# Shaping a minibinder for a GGDEF domain protein

A tyrosine stands on a helix at the heart of this site, with two alanines to one side and glutamine, leucine and glutamate to the other. Arginines and a pair of strands border it. The target is a GGDEF domain-containing protein from an Actinomycetes bacterium, and the sequence may represent just one domain.

Target: MAANETNQNNEPPSAGRVALLSAPALRERLQEEINRAGRHGTPLSCLLVTVGNLEALARDHGEELSEQTLAYVGAALRPQLRGFDRVGRPSESELLILLPGADGPRGEIVARRALERLRTIKVEADGERRPLEISVGLATWRSELSDEDLLRQARVAARPTHSNALPSLAAASPPALGRPGPS

The starting minibinder has 66 residues in three helices: NEFLDELKEQFDEAAEKGNIKAMLIYLPFFRNELEELEEEGDEDAEKYKKIFEELYEKYQEFKKNQ

Predicted starting complex, target first:
Amino acid sequence: MAANETNQNNEPPSAGRVALLSAPALRERLQEEINRAGRHGTPLSCLLVTVGNLEALARDHGEELSEQTLAYVGAALRPQLRGFDRVGRPSESELLILLPGADGPRGEIVARRALERLRTIKVEADGERRPLEISVGLATWRSELSDEDLLRQARVAARPTHSNALPSLAAASPPALGRPGPS
Amino acid sequence: NEFLDELKEQFDEAAEKGNIKAMLIYLPFFRNELEELEEEGDEDAEKYKKIFEELYEKYQEFKKNQ
């Protein structure tokens, strides 16, 4: 008998000082969510957010700016996420957002809102405000995919030149008529 | 607005420690969130606009004393 789901971390992450999941913790949580989705037949999606100019910001203005910019991006997205959505940092310039229970169409809605919100973000360097170079990639889990596969697919989708580079422009939801299948 | 309040808190902590670089990090973030509030027509936007001007002036004073 599965444990009762009364573990209620309904609180949003702390604003301003969002504690992003570390890469190992994120990997652990992603595996847990994959196992849960497979056991219950529920959907799972993730979004990868990349900040293309973050490495340059760190080099030119210090790692603190780079680190706080990524934390700020995570905090800015939090109001658009549910309490059981999770945000982690798989690398120095990426955020991965886990969306348990989200199928492709739902993931696309979240991805589009995320992109709209993040496009407005400016950082200030050398007295000039400039936009962040944001890309968002959506990947929806299917039963044959490992955690590594899912992350890889999200990374490919986040690339600006990929045909699925804009999650809002991603191909229509897979025609998953009740069957998990190879794609 | 809790997000703006926390950004101000982070700015003030940086100022208390004399960390001018950190003050500059949070100031644009505060401005971003203020601009969102203004675009939504939130009635608290005027309050936070005055706060932003105070933070900006404080940063300029710290920068001048470098």

All structures and binding effects here are computed, and none is measured. Each mutant is built on, and compared with, the best design so far, called the current lead. Mutations are always in the binder.

## 1. F3D

What does F3D do to predicted binding? It impairs it greatly, leaving no reliable pose. In the binder's first helix, Phe3 rests against the target's Tyr72, Ala75 and Ala76. A short, charged aspartate probably suits this nonpolar patch poorly.

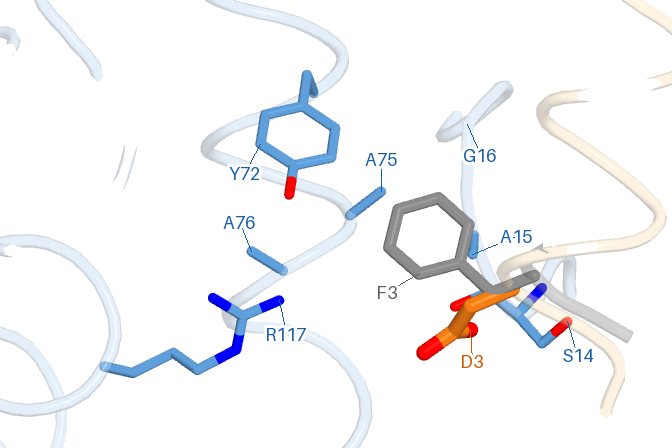
F3D near target Tyr72, Ala75 and Ala76, with the old side chain gray, the new one orange and target residues blue. Only one of the repeated predictions is pictured each time, with dashes for its possible hydrogen bonds; only those that persist from model to model count as bonds in the text.

## 2. I25N, P28V, R31N, E35N

Which way does predicted binding move with I25N, P28V, R31N and E35N? Sharply downward, with no dependable pose. All four lie in the binder's second helix. Ile25 lies against target Glu64, Leu65 and Gln68, and Pro28 against Glu124. Binder Arg31 sits close to the like-charged target Arg129, with which binder Glu35 forms a salt bridge. Losing hydrophobic packing or that bridge could hurt, but the effects cannot be separated.

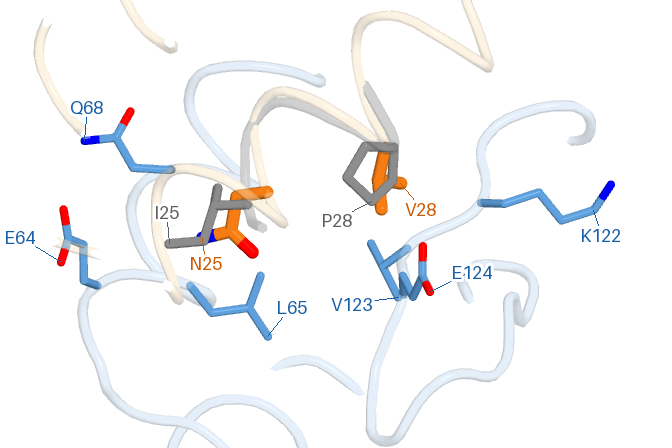
I25N and P28V laid onto the earlier pose, near target Leu65, Gln68 and Glu124.

## 3. F29H

Would the binder be expected to bind better or worse after F29H? Much worse, and the model cannot place it with confidence. Phe29, in the second helix, covers target Gln68, Thr69 and Tyr72. Histidine keeps a ring but is smaller and more polar, which suggests that this spot needs a large hydrophobic face.

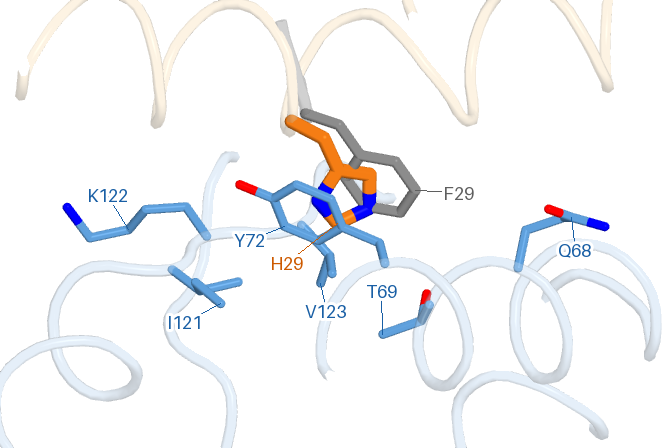
F29H laid onto the earlier pose, beside target Gln68, Thr69 and Tyr72.

## 4. E6Q, F29E, R31H, E33M

Is predicted binding lost with E6Q, F29E, R31H and E33M? Yes, it declines steeply and no trustworthy pose remains. Binder Glu6 only grazes the target's Gly16–Arg17 loop, and Arg31 leans on target Arg129. Binder Glu33 hydrogen-bonds to target Tyr72 and forms a salt bridge with Arg117, neither of which methionine can reproduce. A charge in place of the Phe29 ring is another likely cost.

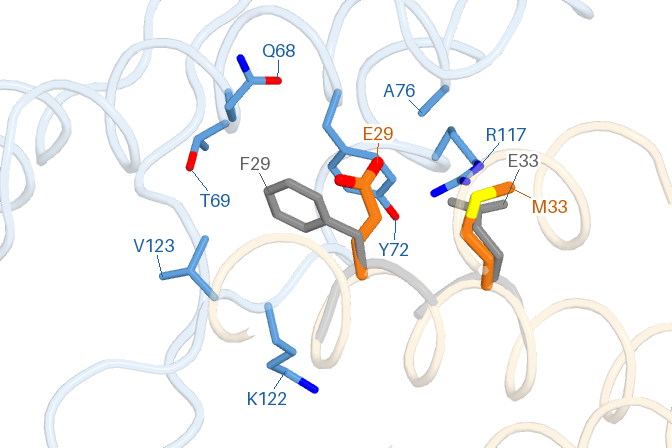
F29E and E33M laid onto the earlier pose, near target Gln68, Tyr72 and Arg117.

## 5. E6Q, K21Y, I25V, E36I

Do E6Q, K21Y, I25V and E36I together raise predicted affinity? No, they reduce it. Binder Gln6 gains a hydrogen bond to target Arg17, while Tyr21 only brushes His61 and Leu65. The smaller Val25 keeps target Leu65 but gives up Glu64 and Gln68, and Ile36 cannot make Glu36's hydrogen bond to target Thr120. These losses may outweigh the gain.

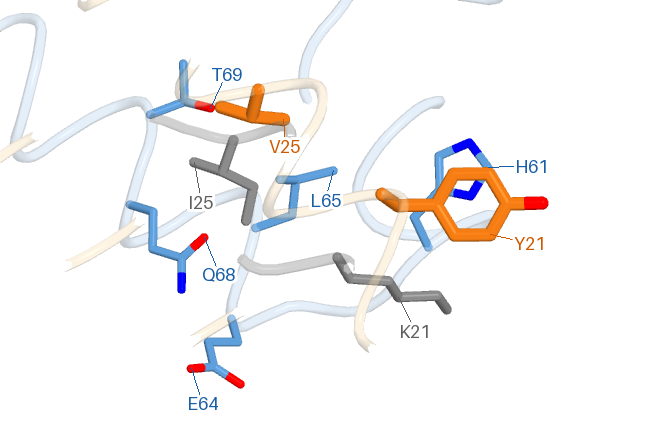
I25V and K21Y near target His61, Glu64, Leu65 and Gln68.

## 6. P28V

What does P28V do to predicted binding? It improves it, and this mutant becomes the current lead. Binder Pro28 touched target Glu124, whereas valine settles against Val123 and Arg129 on the target's strands. It plausibly gives Val123 a hydrophobic partner, and it restores a backbone NH within the binder's helix. Elsewhere, binder Glu6 gains contact with target Gly16, and Ile25 leaves Gln68. The setback in mutant 2 therefore probably comes from its other mutations.

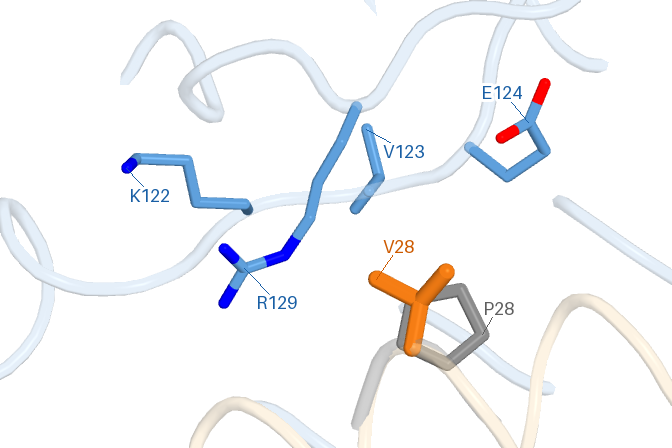
P28V beside target Val123, Glu124 and Arg129.

## 7. Y26H, N32S, E33H, E35D

In which direction do Y26H, N32S, E33H and E35D shift predicted binding? Far downward, with no credible pose. Binder Tyr26 rests on target Gln68, and Asn32 hydrogen-bonds to target Tyr72, Arg129 and the backbone of Lys122. Serine and aspartate may be too short to preserve the links made by Asn32 and Glu35, while His33 lacks the negative charge that pairs with target Arg117.

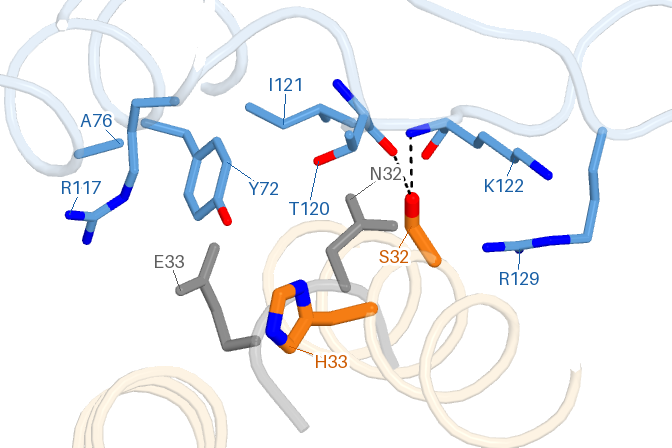
N32S and E33H near target Tyr72, Arg117, Lys122 and Arg129.

## 8. Y59R

Should the binder bind better or worse after Y59R? Neither, it is predicted to be similar. Position 59 lies in the binder's third helix, where neither residue keeps any contact with the target. The current lead stays.

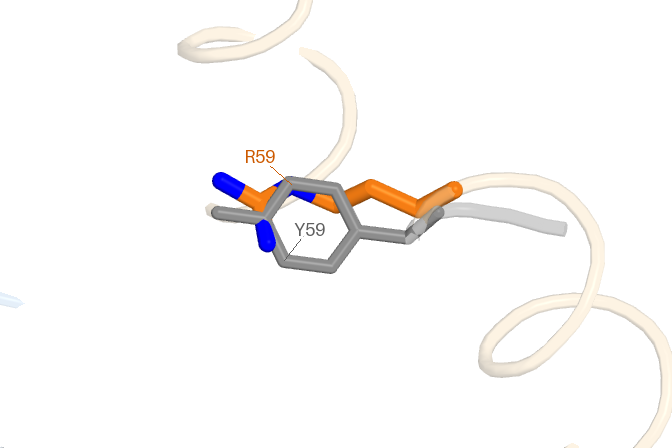
Y59R, with no target residue close enough to draw.

## 9. F3L, E6A, E38I, E40Q

Does predicted binding suffer with F3L, E6A, E38I and E40Q? Yes, it declines. Binder Leu3 still meets target Tyr72, Ala75 and Ala76, though it loses Gly16. Ala6 gives up the salt bridge that Glu6 makes with target Arg17 in the current lead, a plausible cause. Binder positions 38 and 40 stay off the interface.

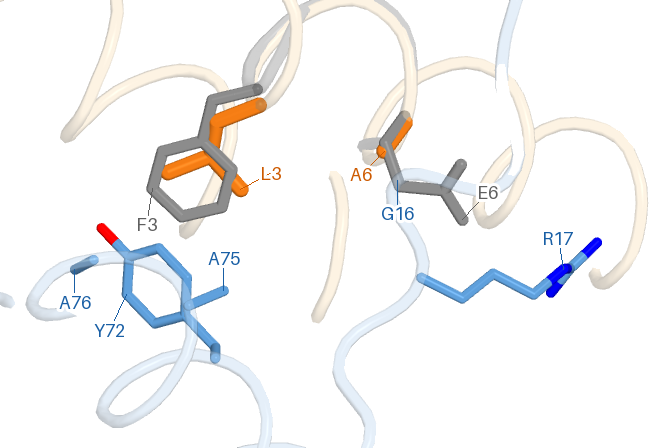
F3L and E6A near target Gly16, Arg17 and Tyr72, with the old binder laid onto the new pose.

## 10. L7Y, I25M, V28L, E33Y

Is the combination of L7Y, I25M, V28L and E33Y a predicted gain in affinity? No, it is a large loss, and the pose becomes uncertain. In the current lead, binder Leu7 touches target Tyr72, Ile25 touches Leu65, and Val28 meets Val123 and Arg129. Longer or bulkier replacements may crowd these spots, and Tyr33 cannot form the salt bridge to target Arg117.

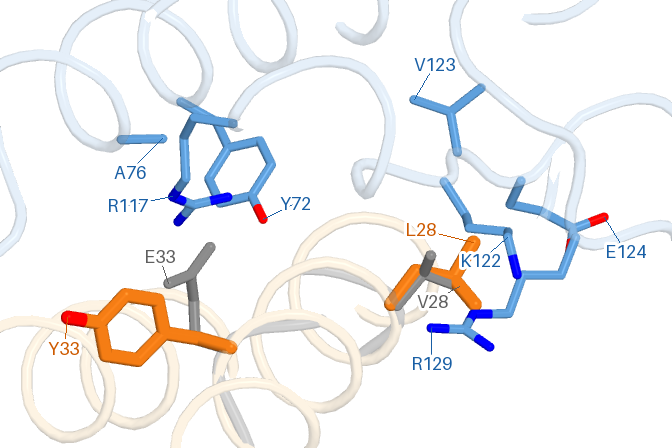
V28L and E33Y laid onto the earlier pose, near target Tyr72, Arg117 and Val123.

## 11. F3L, Y26F, E36Y, Y59R

What do F3L, Y26F, E36Y and Y59R do to predicted binding? They improve it, and all four join P28V in the current lead. Binder Leu3 keeps target Ala75 and Ala76 but leaves Gly16 and Tyr72. Phe26 rests on target Gln68 as tyrosine did. Tyr36 lies against target Arg117 without Glu36's hydrogen bond to Thr120, and an aromatic ring can suit an arginine's flat, charged end. Arg59 remains out of contact.

Nearby, binder Lys21 gains a hydrogen bond to the backbone of target His61, Ile25 regains Glu64, and Val28 trades Arg129 for Glu124. No single mutation can take the credit, though Y59R alone made little difference.

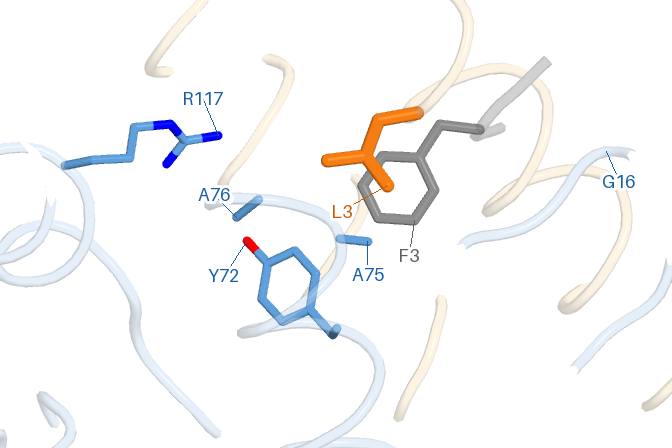
F3L near target Tyr72, Ala75 and Ala76.

## 12. L7T

Which way does L7T move predicted binding? Steeply downward. Binder Leu7 now only skims target Tyr72, and threonine loses that touch. Binder Leu3 and Asn32 come to rest on Tyr72, with Asn32 losing its hydrogen bond to it. These small shifts hardly explain so large a drop. Perhaps leucine supports the binder's own helix packing.

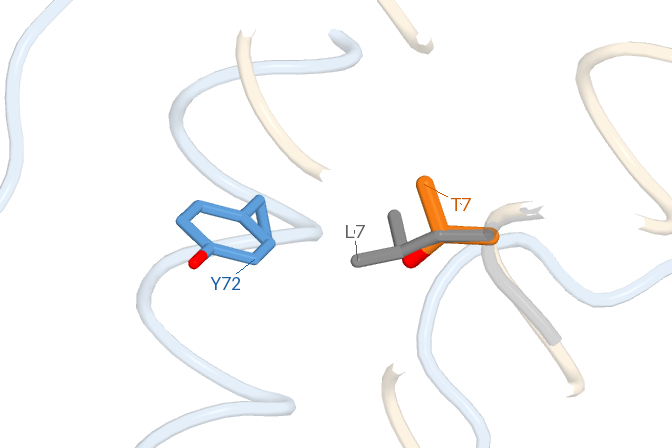
L7T beside target Tyr72.

## 13. Q60E

Would predicted binding be better or worse after Q60E? Neither, it stays about the same, and the mutation is not kept. This third-helix position has no lasting target contact in either form. The hydrogen bond from binder Lys21 to target His61 disappears at no evident cost.

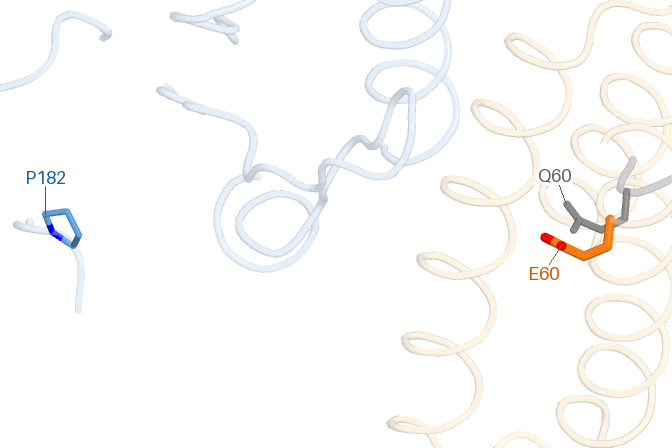
Q60E with target Pro182.

## 14. A22R

Is predicted binding lost with A22R? No, it is roughly preserved, and the current lead stands. Binder Ala22 scarcely reaches target Glu64, whereas arginine lies against it and forms a salt bridge. However, hydrogen bonds from binder Asn19 to Glu64 and from Asn32 to target Tyr72 vanish, so the changes may cancel.

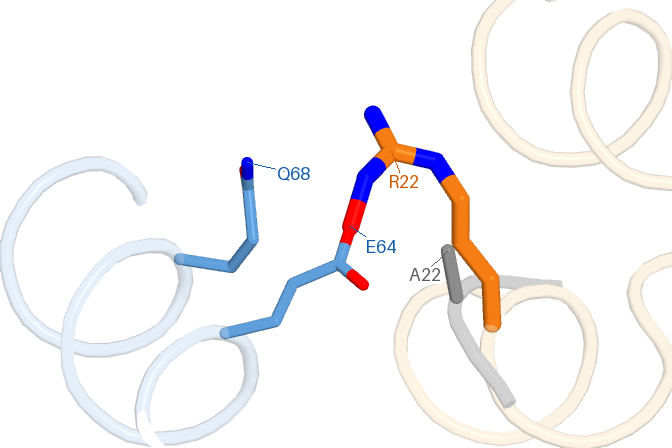
A22R near target Glu64 and Gln68.

## 15. F62V

Does F62V raise predicted affinity? No, it is essentially unchanged, and the mutation is left behind. Neither side chain engages the target from this spot in the third helix. Binder Asn19 again loses its hydrogen bond to target Glu64, which suggests that bond matters little.

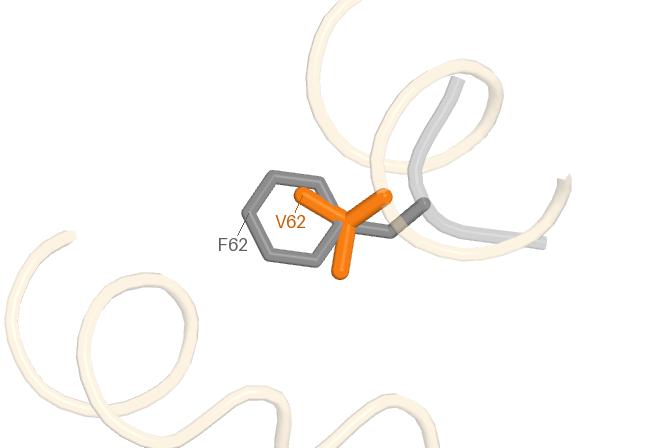
F62V, with the old binder laid onto the new pose and no target residue near enough to draw.

## 16. E9D, Q10L, E33I, K63E

How do E9D, Q10L, E33I and K63E affect predicted binding? They impair it severely, leaving no convincing pose. Binder positions 9 and 63 make no steady contact, while Gln10 rests on target Arg17. Isoleucine cannot replace the polar links from binder Glu33 to target Tyr72 and Arg117, making E33I the main suspect.

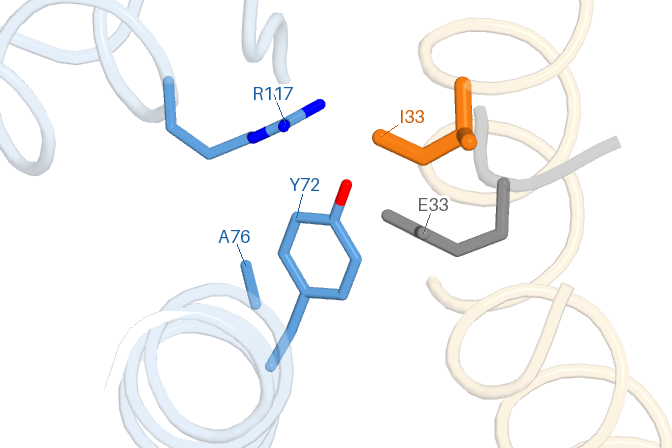
E33I near target Tyr72, Ala76 and Arg117.

## 17. L3D, F26T, N32E, E33Y

Where does predicted binding go with L3D, F26T, N32E and E33Y? Far downward, and the binder adopts a different pose. Its Asp3 leaves the target's alanines to pair with Arg17, and Thr26 loses Gln68. Binder Glu32 lies on target Tyr72 and Ala75, while Tyr33 reaches Arg78 and the backbone of Val18. These new contacts apparently cannot replace the hydrogen bonds and salt bridge of Asn32 and Glu33.

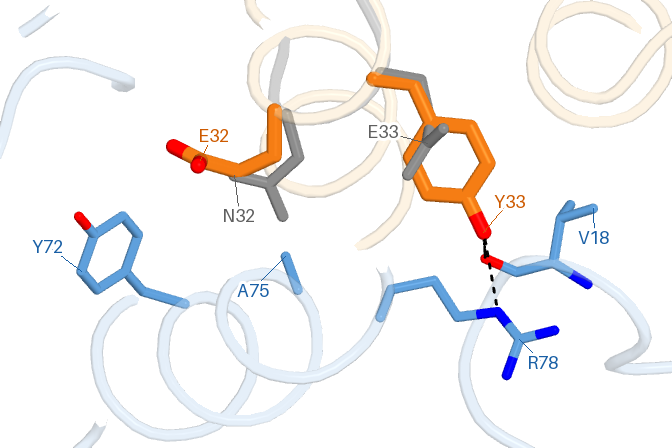
N32E and E33Y near target Val18, Tyr72, Ala75 and Arg78, with the old binder laid onto the new pose.

## 18. E6D, F29Y, E33Q, Y56F

Is the binder expected to do better or worse after E6D, F29Y, E33Q and Y56F? Much worse, with no reliable pose, although each mutation is conservative. Binder Asp6 has less reach toward target Arg17, Tyr29 adds a hydroxyl to the ring covering Gln68, Thr69 and Tyr72, and Gln33 has no charge to offer Arg117. Any of these could contribute. Binder Tyr56 lies off the interface.

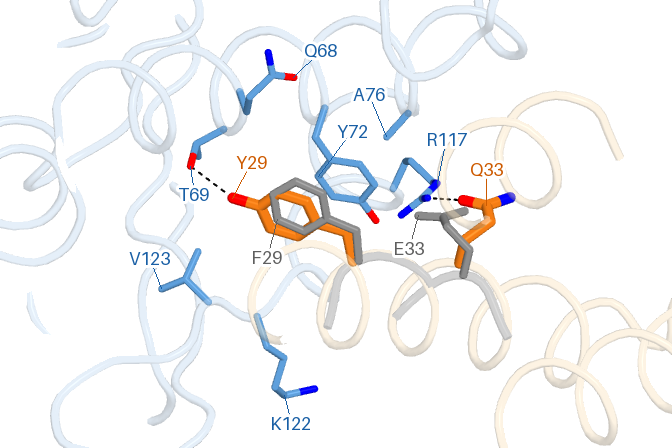
F29Y and E33Q near target Gln68, Thr69, Tyr72 and Arg117.

## What the target wants

The best design overall is mutant 11, carrying F3L, Y26F, P28V, E36Y and Y59R. It is predicted to bind far better than the starting design, with a confidently modelled interface.

Final sequence: NELLDELKEQFDEAAEKGNIKAMLIFLVFFRNELEYLEEEGDEDAEKYKKIFEELYEKRQEFKKNQ

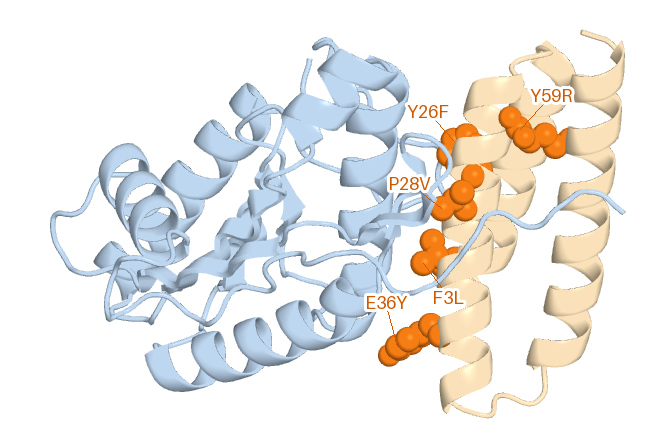
The final complex, with the target pale blue, the binder pale orange and side chains that differ from the start shown as orange spheres.

The predictions favor a hydrophobic strip on the binder: leucine or phenylalanine at 3 against target Ala75 and Ala76, Ile25 against Leu65, an aromatic ring at 26 against Gln68, Val28 against Val123, and Phe29 against Tyr72. Leu7 also matters, possibly for the fold.

Around that strip, they favor polar partners for the target's arginines: binder Glu6 for Arg17, Glu33 for Arg117, and Asn32 and Glu35 for Arg129, with Tyr36 lying alongside Arg117. This evidence comes from combined mutations, but every mutant that replaces Glu33 fares far worse.

The predictions argue against aspartate at 3, threonine at 7, more polar residues at 29 and removing the charge at 33. Mutations at third-helix positions 59, 60 and 62 offer little on their own, and an added salt bridge, as at 22, need not improve predicted binding.